# Side-chain replacements in an antibody Fv modelled against acyl carrier protein

The target was a bacterial acyl carrier protein: MSAELKLIDIIAEQLSVDKDKVVPQASFVDDLGADSLDLVELIMAMEEAFDIEIADEVAEKIVTVQDAINHVKSVAG

The starting antibody Fv was: VH: EVQLQQSGPELVKPGASVKMSCKASGYTFTRYQMHWVKQKPGQGLEWIGYISMRRDEIKYNEKFKGKATLTSDKSSSTAYMELSSLTSEDSAVYYCARGHTFAYWGQGTLVTVSA VL: DIVMTQSPATLSVTPGDRVSLSCRASQSVYSLLHWYRQKSHESPRLLIKYVDTLASGIPSRFSGSGSGSDFTLSINSVEPEDVGVYYCQNTSRTPYTFGSGTKLEIK

Folding the sequences together gives this model.
Amino acid sequence: MSAELKLIDIIAEQLSVDKDKVVPQASFVDDLGADSLDLVELIMAMEEAFDIEIADEVAEKIVTVQDAINHVKSVAG
Amino acid sequence: EVQLQQSGPELVKPGASVKMSCKASGYTFTRYQMHWVKQKPGQGLEWIGYISMRRDEIKYNEKFKGKATLTSDKSSSTAYMELSSLTSEDSAVYYCARGHTFAYWGQGTLVTVSA
Amino acid sequence: DIVMTQSPATLSVTPGDRVSLSCRASQSVYSLLHWYRQKSHESPRLLIKYVDTLASGIPSRFSGSGSGSDFTLSINSVEPEDVGVYYCQNTSRTPYTFGSGTKLEIK
């Protein structure tokens, strides 16, 4: 199962949104209704799911679902 | 090294309450959720709920609302669960486990409710 | 609540056997499905997270597969230390329900 599919499922659960809304272009804040605490929690969930560490400066650049996908793909290799 | 150290076994009477602890070490306590799981003797696992120290959020399995109360003390890195109005159905081992993935579990606290 | 149904309830095997344990959810849990083993008198231990990702320190003889509502844990060559009860768990929505368990024993 791909890391992208796992990530989409994690995002939907963490933000309590329908999976159909979790599309690559969606902004976590503007489109999926995330606040700052939701974003921190999502980053932590990603770290645990993929056994990675996401530095604060990298986390700040994760604005859309595509940004999160790109990061997981770059570290999963 | 991540460790979850739970309080010792409890022998209690019906109608009483018990409060057990789960002391965390080896990680930043406030960054993670703490989950609680019940296991009656010889039976399966039942999820009770979690407390998120980061979000100040508590979520319960509806079955345990009114039975279990989850709290934490951030200064001592300790999560607590209190069980009230105890009956024989509450006799079980109770585990704490760190979320989001349950990679780390406490050793369990045995609660025995006996008249 | 999502009901997690595991089969068989008990599986008796000989060391070296390849075995498969089934877990079925009453509705889709997507990829938010995890597997645990509990040995006698011990806490549960995470084996596999998110369907098919091996947890840290878990031997490669363990593997997971499936999607949606139908999942399998496989052990390609059972060892005596694998005796215990295996649980699947949903984390797609609360309550994060566990399956009823499959007891693995050596005959």

The site was largely helical and acidic. VH faced the stretch from Asp38 to Glu48, including the nonpolar Val40, Met44 and Ala45. VL mainly covered Met1, Lys6, Asp9, Ile10 and Glu13, and also reached Ala49 and Asp51. Antibody residues are prefixed VH or VL and numbered sequentially along each chain; unprefixed residues belong to the target.

All structures and effects on binding were computed, not measured. Each variant was made from, and compared with, the best design so far, termed the current lead.

## VH R54F

VH Arg54, in CDR-H2, lay against Val40 and formed a salt bridge with Glu41. Its replacement by phenylalanine was favored by the calculation, and the variant became the current lead. The ring contacted Leu37, Val40 and Glu41, while VH His100 gained a hydrogen bond to Gln14. Covering this nonpolar patch was probably worth more than the salt bridge.

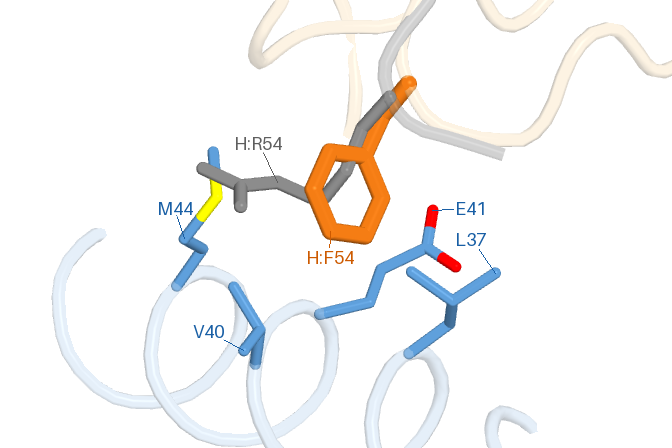
VH R54F is shown with Leu37, Val40, Glu41 and Met44, with the old side chain gray, the new one orange and target residues blue. In every panel, a dashed line is a polar contact in that particular model; the discussion ignores those that don't recur across predictions.

## VL L32Y

VL Leu32, in CDR-L1, rested on Asp9, Ile10 and Glu13. With tyrosine there, predicted affinity was far lower. The complex could not be modelled reliably, so crowding by the larger ring remained only a conjecture.

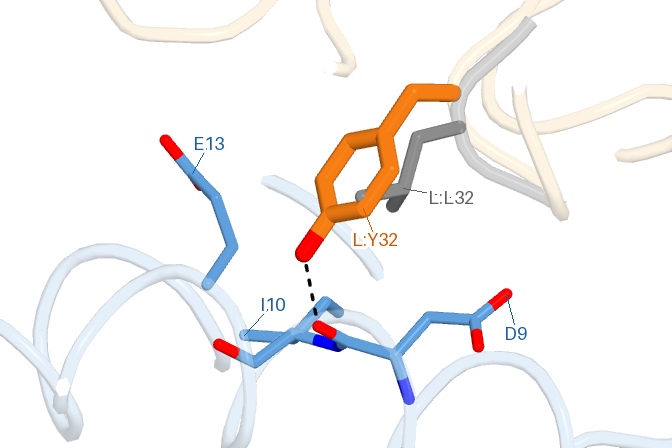
VL L32Y is shown with Asp9, Ile10 and Glu13.

## VH R55E, VL Y30D and VL T53V

VH Arg55 formed salt bridges with Asp38 and Glu41, VL Tyr30 lay against Asp9 and Lys19, and VL Thr53 hydrogen-bonded to Lys6. Together, their replacements were strongly disfavored by the calculation.

VH Glu55 brought negative charge close to Glu41, and VL Asp30 did the same at Asp9, although it paired with Lys19. VL Val53 touched Lys6 without a hydrogen bond, and VH Phe54 lost contact with Glu41. Charge repulsion was a plausible cause, but no single replacement could be blamed.

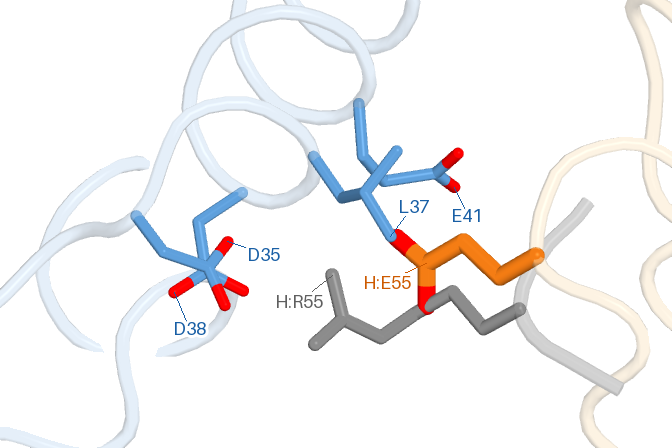
VH R55E is shown with Asp35, Leu37, Asp38 and Glu41.

## VL Y30G, D52L and T91L

VL Tyr30 contacted Asp9 and Lys19, whereas VL Thr91 only grazed Glu13. VL Asp52 formed a salt bridge with Lys6 and a hydrogen bond to the Met1 backbone. Predicted affinity fell sharply when all were replaced, and no dependable binding arrangement emerged. Leucine cannot reproduce the polar bonds of VL Asp52, which may have mattered, but that change was not isolated.

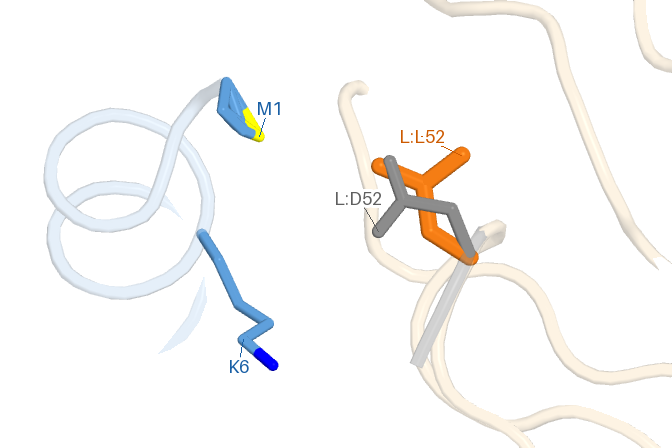
VL D52L is shown with Met1 and Lys6.

## VH R31I

VH Arg31, in CDR-H1, leaned on Met44. The calculation strongly disfavored isoleucine in its place. The Met44 contact survived, although neighboring VH Tyr32 no longer touched Glu48. This modest change hardly explained the penalty; losing a positive charge near an acidic surface may have contributed.

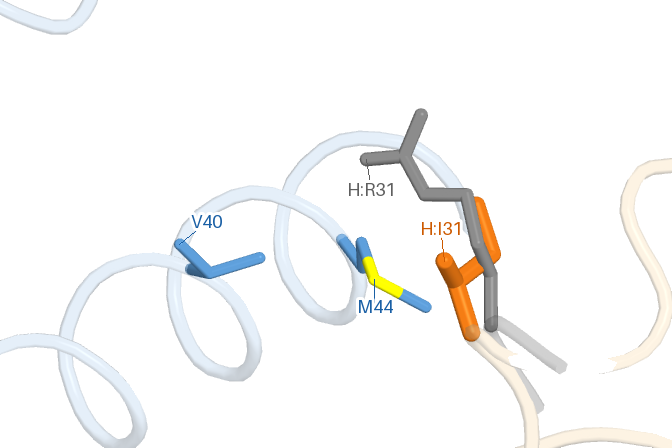
VH R31I is shown with Val40 and Met44.

## VL L32K

Lysine replaced VL Leu32, which sat against Ile10 and the acidic Asp9 and Glu13. Predicted affinity was much lower, and the model could not place the antibody with confidence. Taken with the tyrosine result, this suggested a need for a compact nonpolar side chain, despite the nearby acids.

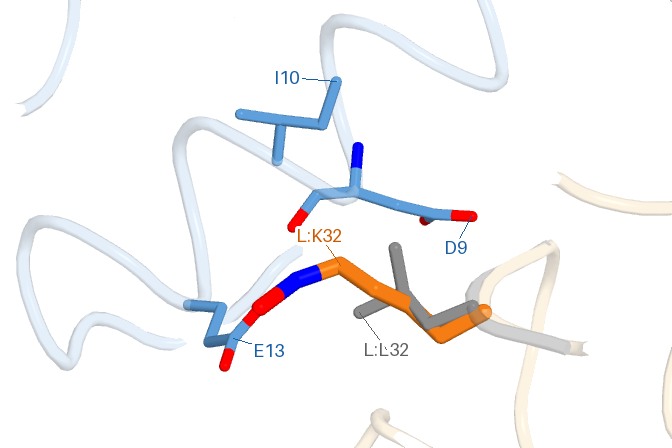
VL L32K is shown with Asp9, Ile10 and Glu13.

## VL Y50W

VL Tyr50, in CDR-L2, nestled against Lys6, Ile10 and Ala49 and made a backbone hydrogen bond to Lys6. Tryptophan was heavily disfavored by the calculation. It retained these contacts, but VL Leu32 lost Ile10 and VH Tyr32 lost Glu48. The bulkier ring may have disturbed the fit of the surrounding loops.

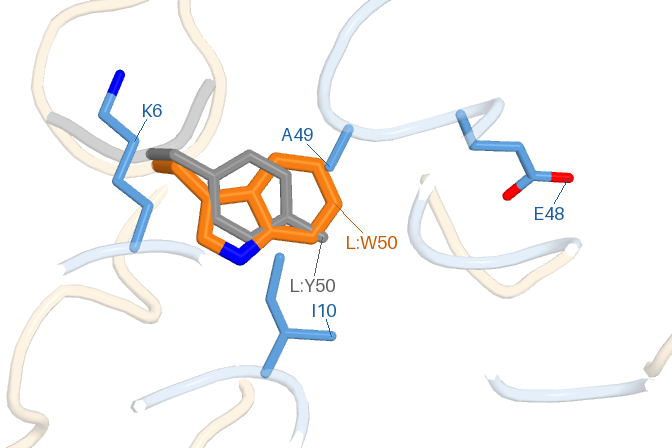
VL Y50W is shown with Lys6, Ile10, Glu48 and Ala49.

## VL Y50T

The same VL Tyr50, spanning Lys6, Ile10 and Ala49, was changed to threonine. A large drop in predicted affinity followed. Threonine kept the Lys6 interactions but reached neither Ile10 nor Ala49; VL Leu32 also lost Ile10, and VL Val51 lost Met1. Since larger and smaller residues both fared poorly, tyrosine appeared well matched to the space.

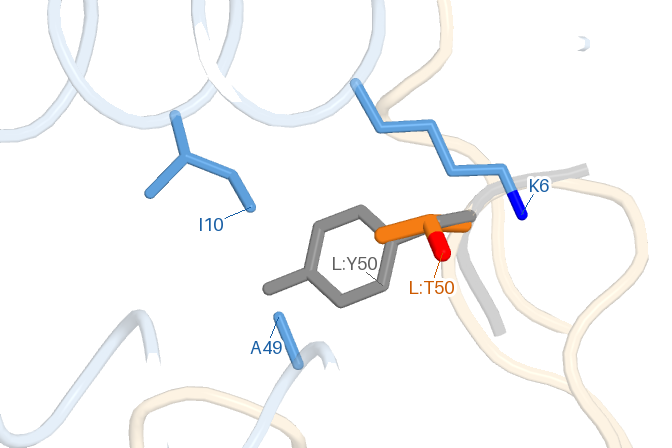
VL Y50T is shown with Lys6, Ile10 and Ala49.

## VH R31L

Leucine was placed at VH Arg31, the residue resting on Met44. This variant had a far lower predicted affinity. Leucine made no persistent target contact, and VH His100 lost its hydrogen bond to Gln14. Both aliphatic replacements were thus costly whether or not they touched Met44, which pointed to the charge or reach of arginine.

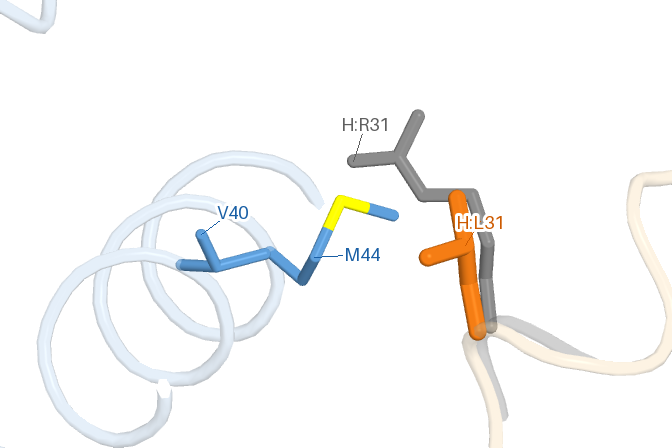
VH R31L is shown with Val40 and Met44.

## VL Y30N

VL Tyr30, lying against Asp9 and Lys19, was replaced by asparagine. Predicted affinity was essentially unchanged, and the current lead was retained. Asparagine touched only Asp9, so the ring and its Lys19 contact seemed dispensable. The earlier combinations containing aspartate or glycine here probably suffered for reasons beyond loss of the ring.

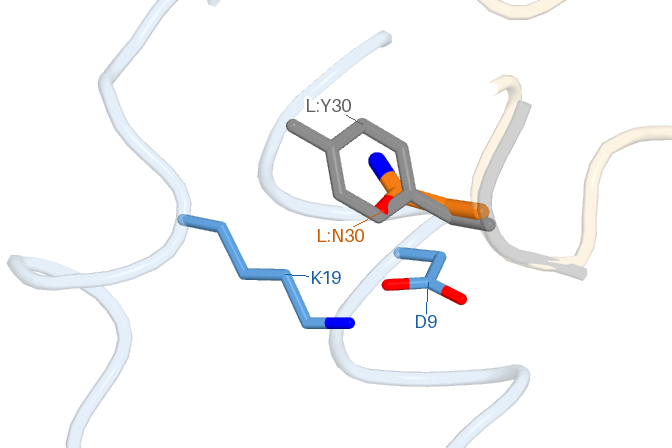
VL Y30N is shown with Asp9 and Lys19.

## VL S31T, T53D and S92N

VL Ser31 contacted Met1 and Lys6 and hydrogen-bonded to Asp9 through both backbone and side chain. VL Thr53 hydrogen-bonded to Lys6, and VL Ser92 merely brushed Glu13. The combined replacements gave a higher predicted affinity and were all carried forward in the current lead.

VL Thr31 preserved the serine's interactions and added contact with Leu5, presumably through its methyl group. VL Asp53 formed a salt bridge with Lys6, while VL Asn92 remained marginal. Extra packing and charge pairing were both plausible contributors, but their effects were not separated.

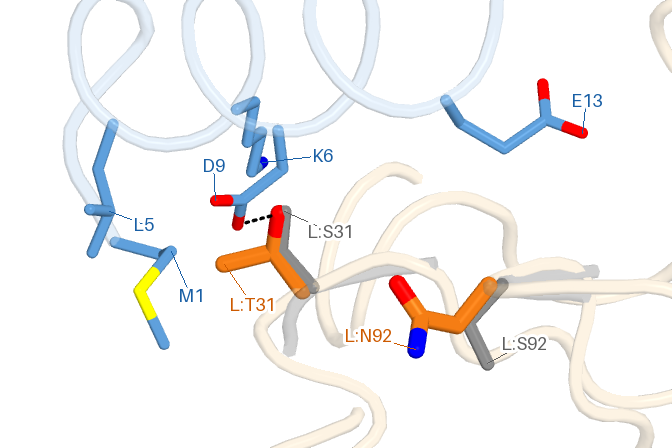
VL S31T and S92N are shown with Met1, Leu5, Lys6, Asp9 and Glu13.

## VH H100P

In the current lead, VH His100 of CDR-H3 hydrogen-bonded to Gln14 and Glu48, lay against Ala45 and Glu48, and also bonded to Glu48 through its backbone. Proline was disfavored by the calculation.

Only nonbonded contact with Glu48 remained, and VH Gln33 lost its hydrogen bond to Glu41. VH Arg98 gained a salt bridge with Glu48 and VL Thr31 gained packing against Asp9, evidently without compensating. Proline has neither a polar side chain nor a backbone NH, which probably explained the loss.

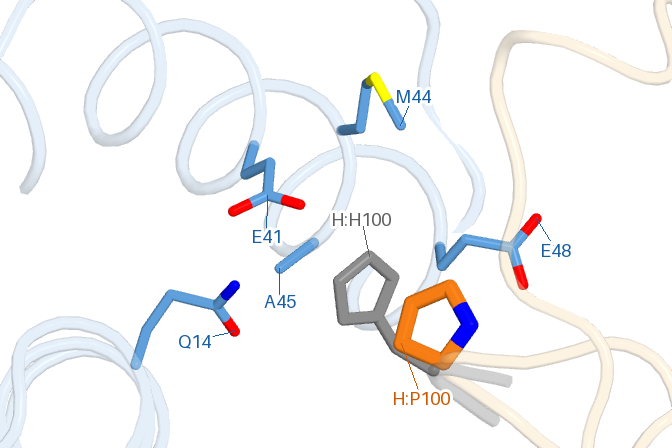
VH H100P is shown with Gln14, Glu41, Met44, Ala45 and Glu48.

## VH H100R

Arginine was substituted for VH His100, which contacted Gln14, Ala45 and Glu48. Predicted affinity rose, making this variant the current lead. Arginine kept the Gln14 hydrogen bond, the packing and the backbone bond, and formed salt bridges with Glu41 and Glu48. A long, positively charged side chain spanning both glutamates apparently outweighed the loss of the bond between VH Gln33 and Glu41.

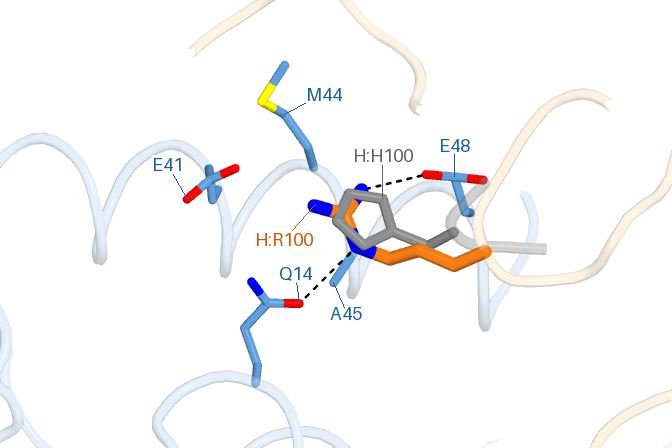
VH H100R is shown with Gln14, Glu41, Met44, Ala45 and Glu48.

## VH T30V, VH T101V and VL L32Y

VH Thr30 had no stable target contact, VH Thr101 scarcely reached Glu48, and VL Leu32 rested on Asp9, Ile10 and Glu13. The calculation strongly disfavored this set of replacements.

Neither valine gained a contact. VL Tyr32 hydrogen-bonded to the backbone of Asp9 and Ile10 but did not pack against Ile10. VH Arg55 lost a salt bridge with Asp35 and VL Tyr30 lost Asp9, although an unfavorable approach of VH Glu57 to Glu41 also disappeared. Given its earlier result alone, VL L32Y was the likeliest cause, though the valines could not be excluded.

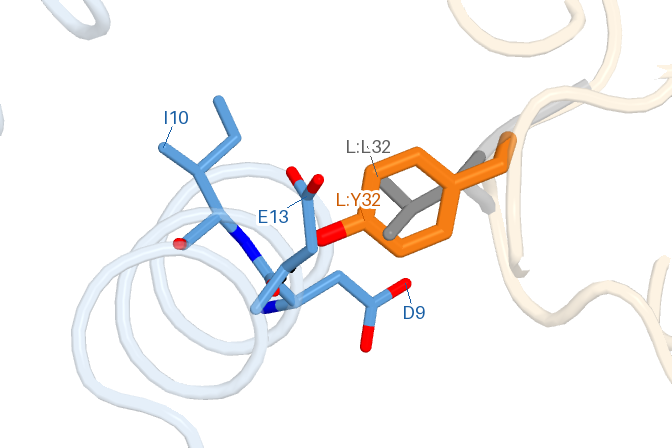
VL L32Y is shown with Asp9, Ile10 and Glu13.

## VH R55K

VH Arg55 now formed salt bridges with Asp35, Asp38 and Glu41 and lay against Leu37 and Glu41. Lysine left predicted affinity about the same, and arginine was kept. The Asp38 and Glu41 salt bridges persisted, whereas contact with Asp35 and Leu37 was lost. Positive charge therefore seemed more important than the exact side chain.

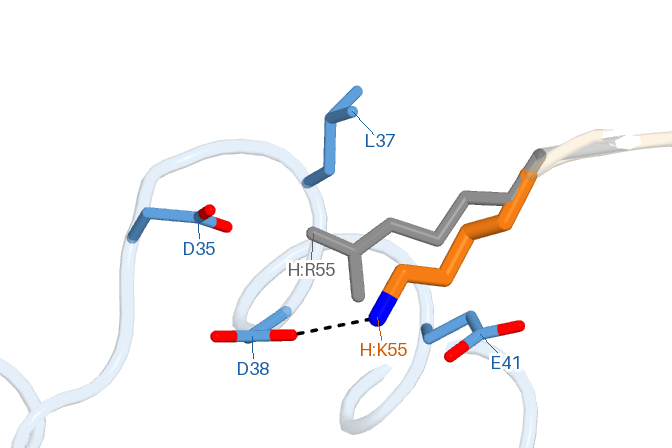
VH R55K is shown with Asp35, Leu37, Asp38 and Glu41.

## The resulting design and the preferences of the site

The best design overall carried VH R54F and H100R with VL S31T, T53D and S92N: VH: EVQLQQSGPELVKPGASVKMSCKASGYTFTRYQMHWVKQKPGQGLEWIGYISMFRDEIKYNEKFKGKATLTSDKSSSTAYMELSSLTSEDSAVYYCARGRTFAYWGQGTLVTVSA VL: DIVMTQSPATLSVTPGDRVSLSCRASQSVYTLLHWYRQKSHESPRLLIKYVDDLASGIPSRFSGSGSGSDFTLSINSVEPEDVGVYYCQNTNRTPYTFGSGTKLEIK

Its interface was modelled with confidence, and its predicted affinity was far higher than that of the starting Fv.

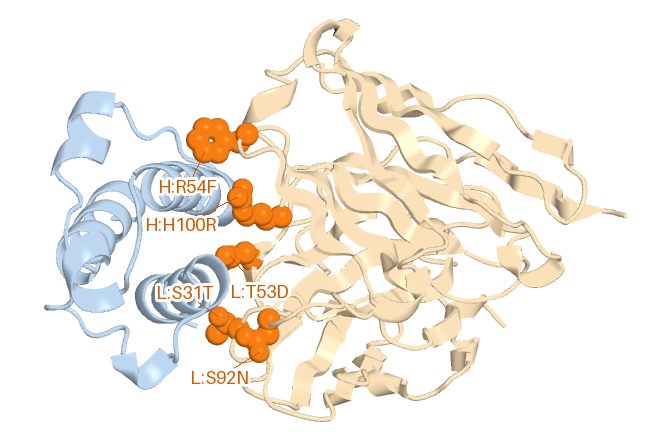
The whole final complex is shown with the target pale blue, the Fv pale orange and side chains differing from the start as orange spheres.

On VH, the predictions favored positive charge facing the acidic surface: arginine at position 100 between Glu41 and Glu48, arginine or lysine at 55 beside Asp38 and Glu41, and arginine at 31, which paired with Glu47 in the final model. At 54 they preferred phenylalanine, covering Leu37, Val40 and Met44.

On VL, they favored a close fit around Ile10, with leucine at 32 and tyrosine at 50. The best design also placed threonine at 31 against Leu5 and Asp9, and aspartates at 52 and 53 against Lys6, although these were never varied singly. Position 30 tolerated asparagine.

The predictions argued against aliphatic replacements at VH 31, proline at VH 100, tyrosine or lysine at VL 32, and tryptophan or threonine at VL 50. Less conclusively, they disfavored introducing acidic side chains beside Asp9 or Glu41 and removing the polar partners of Lys6.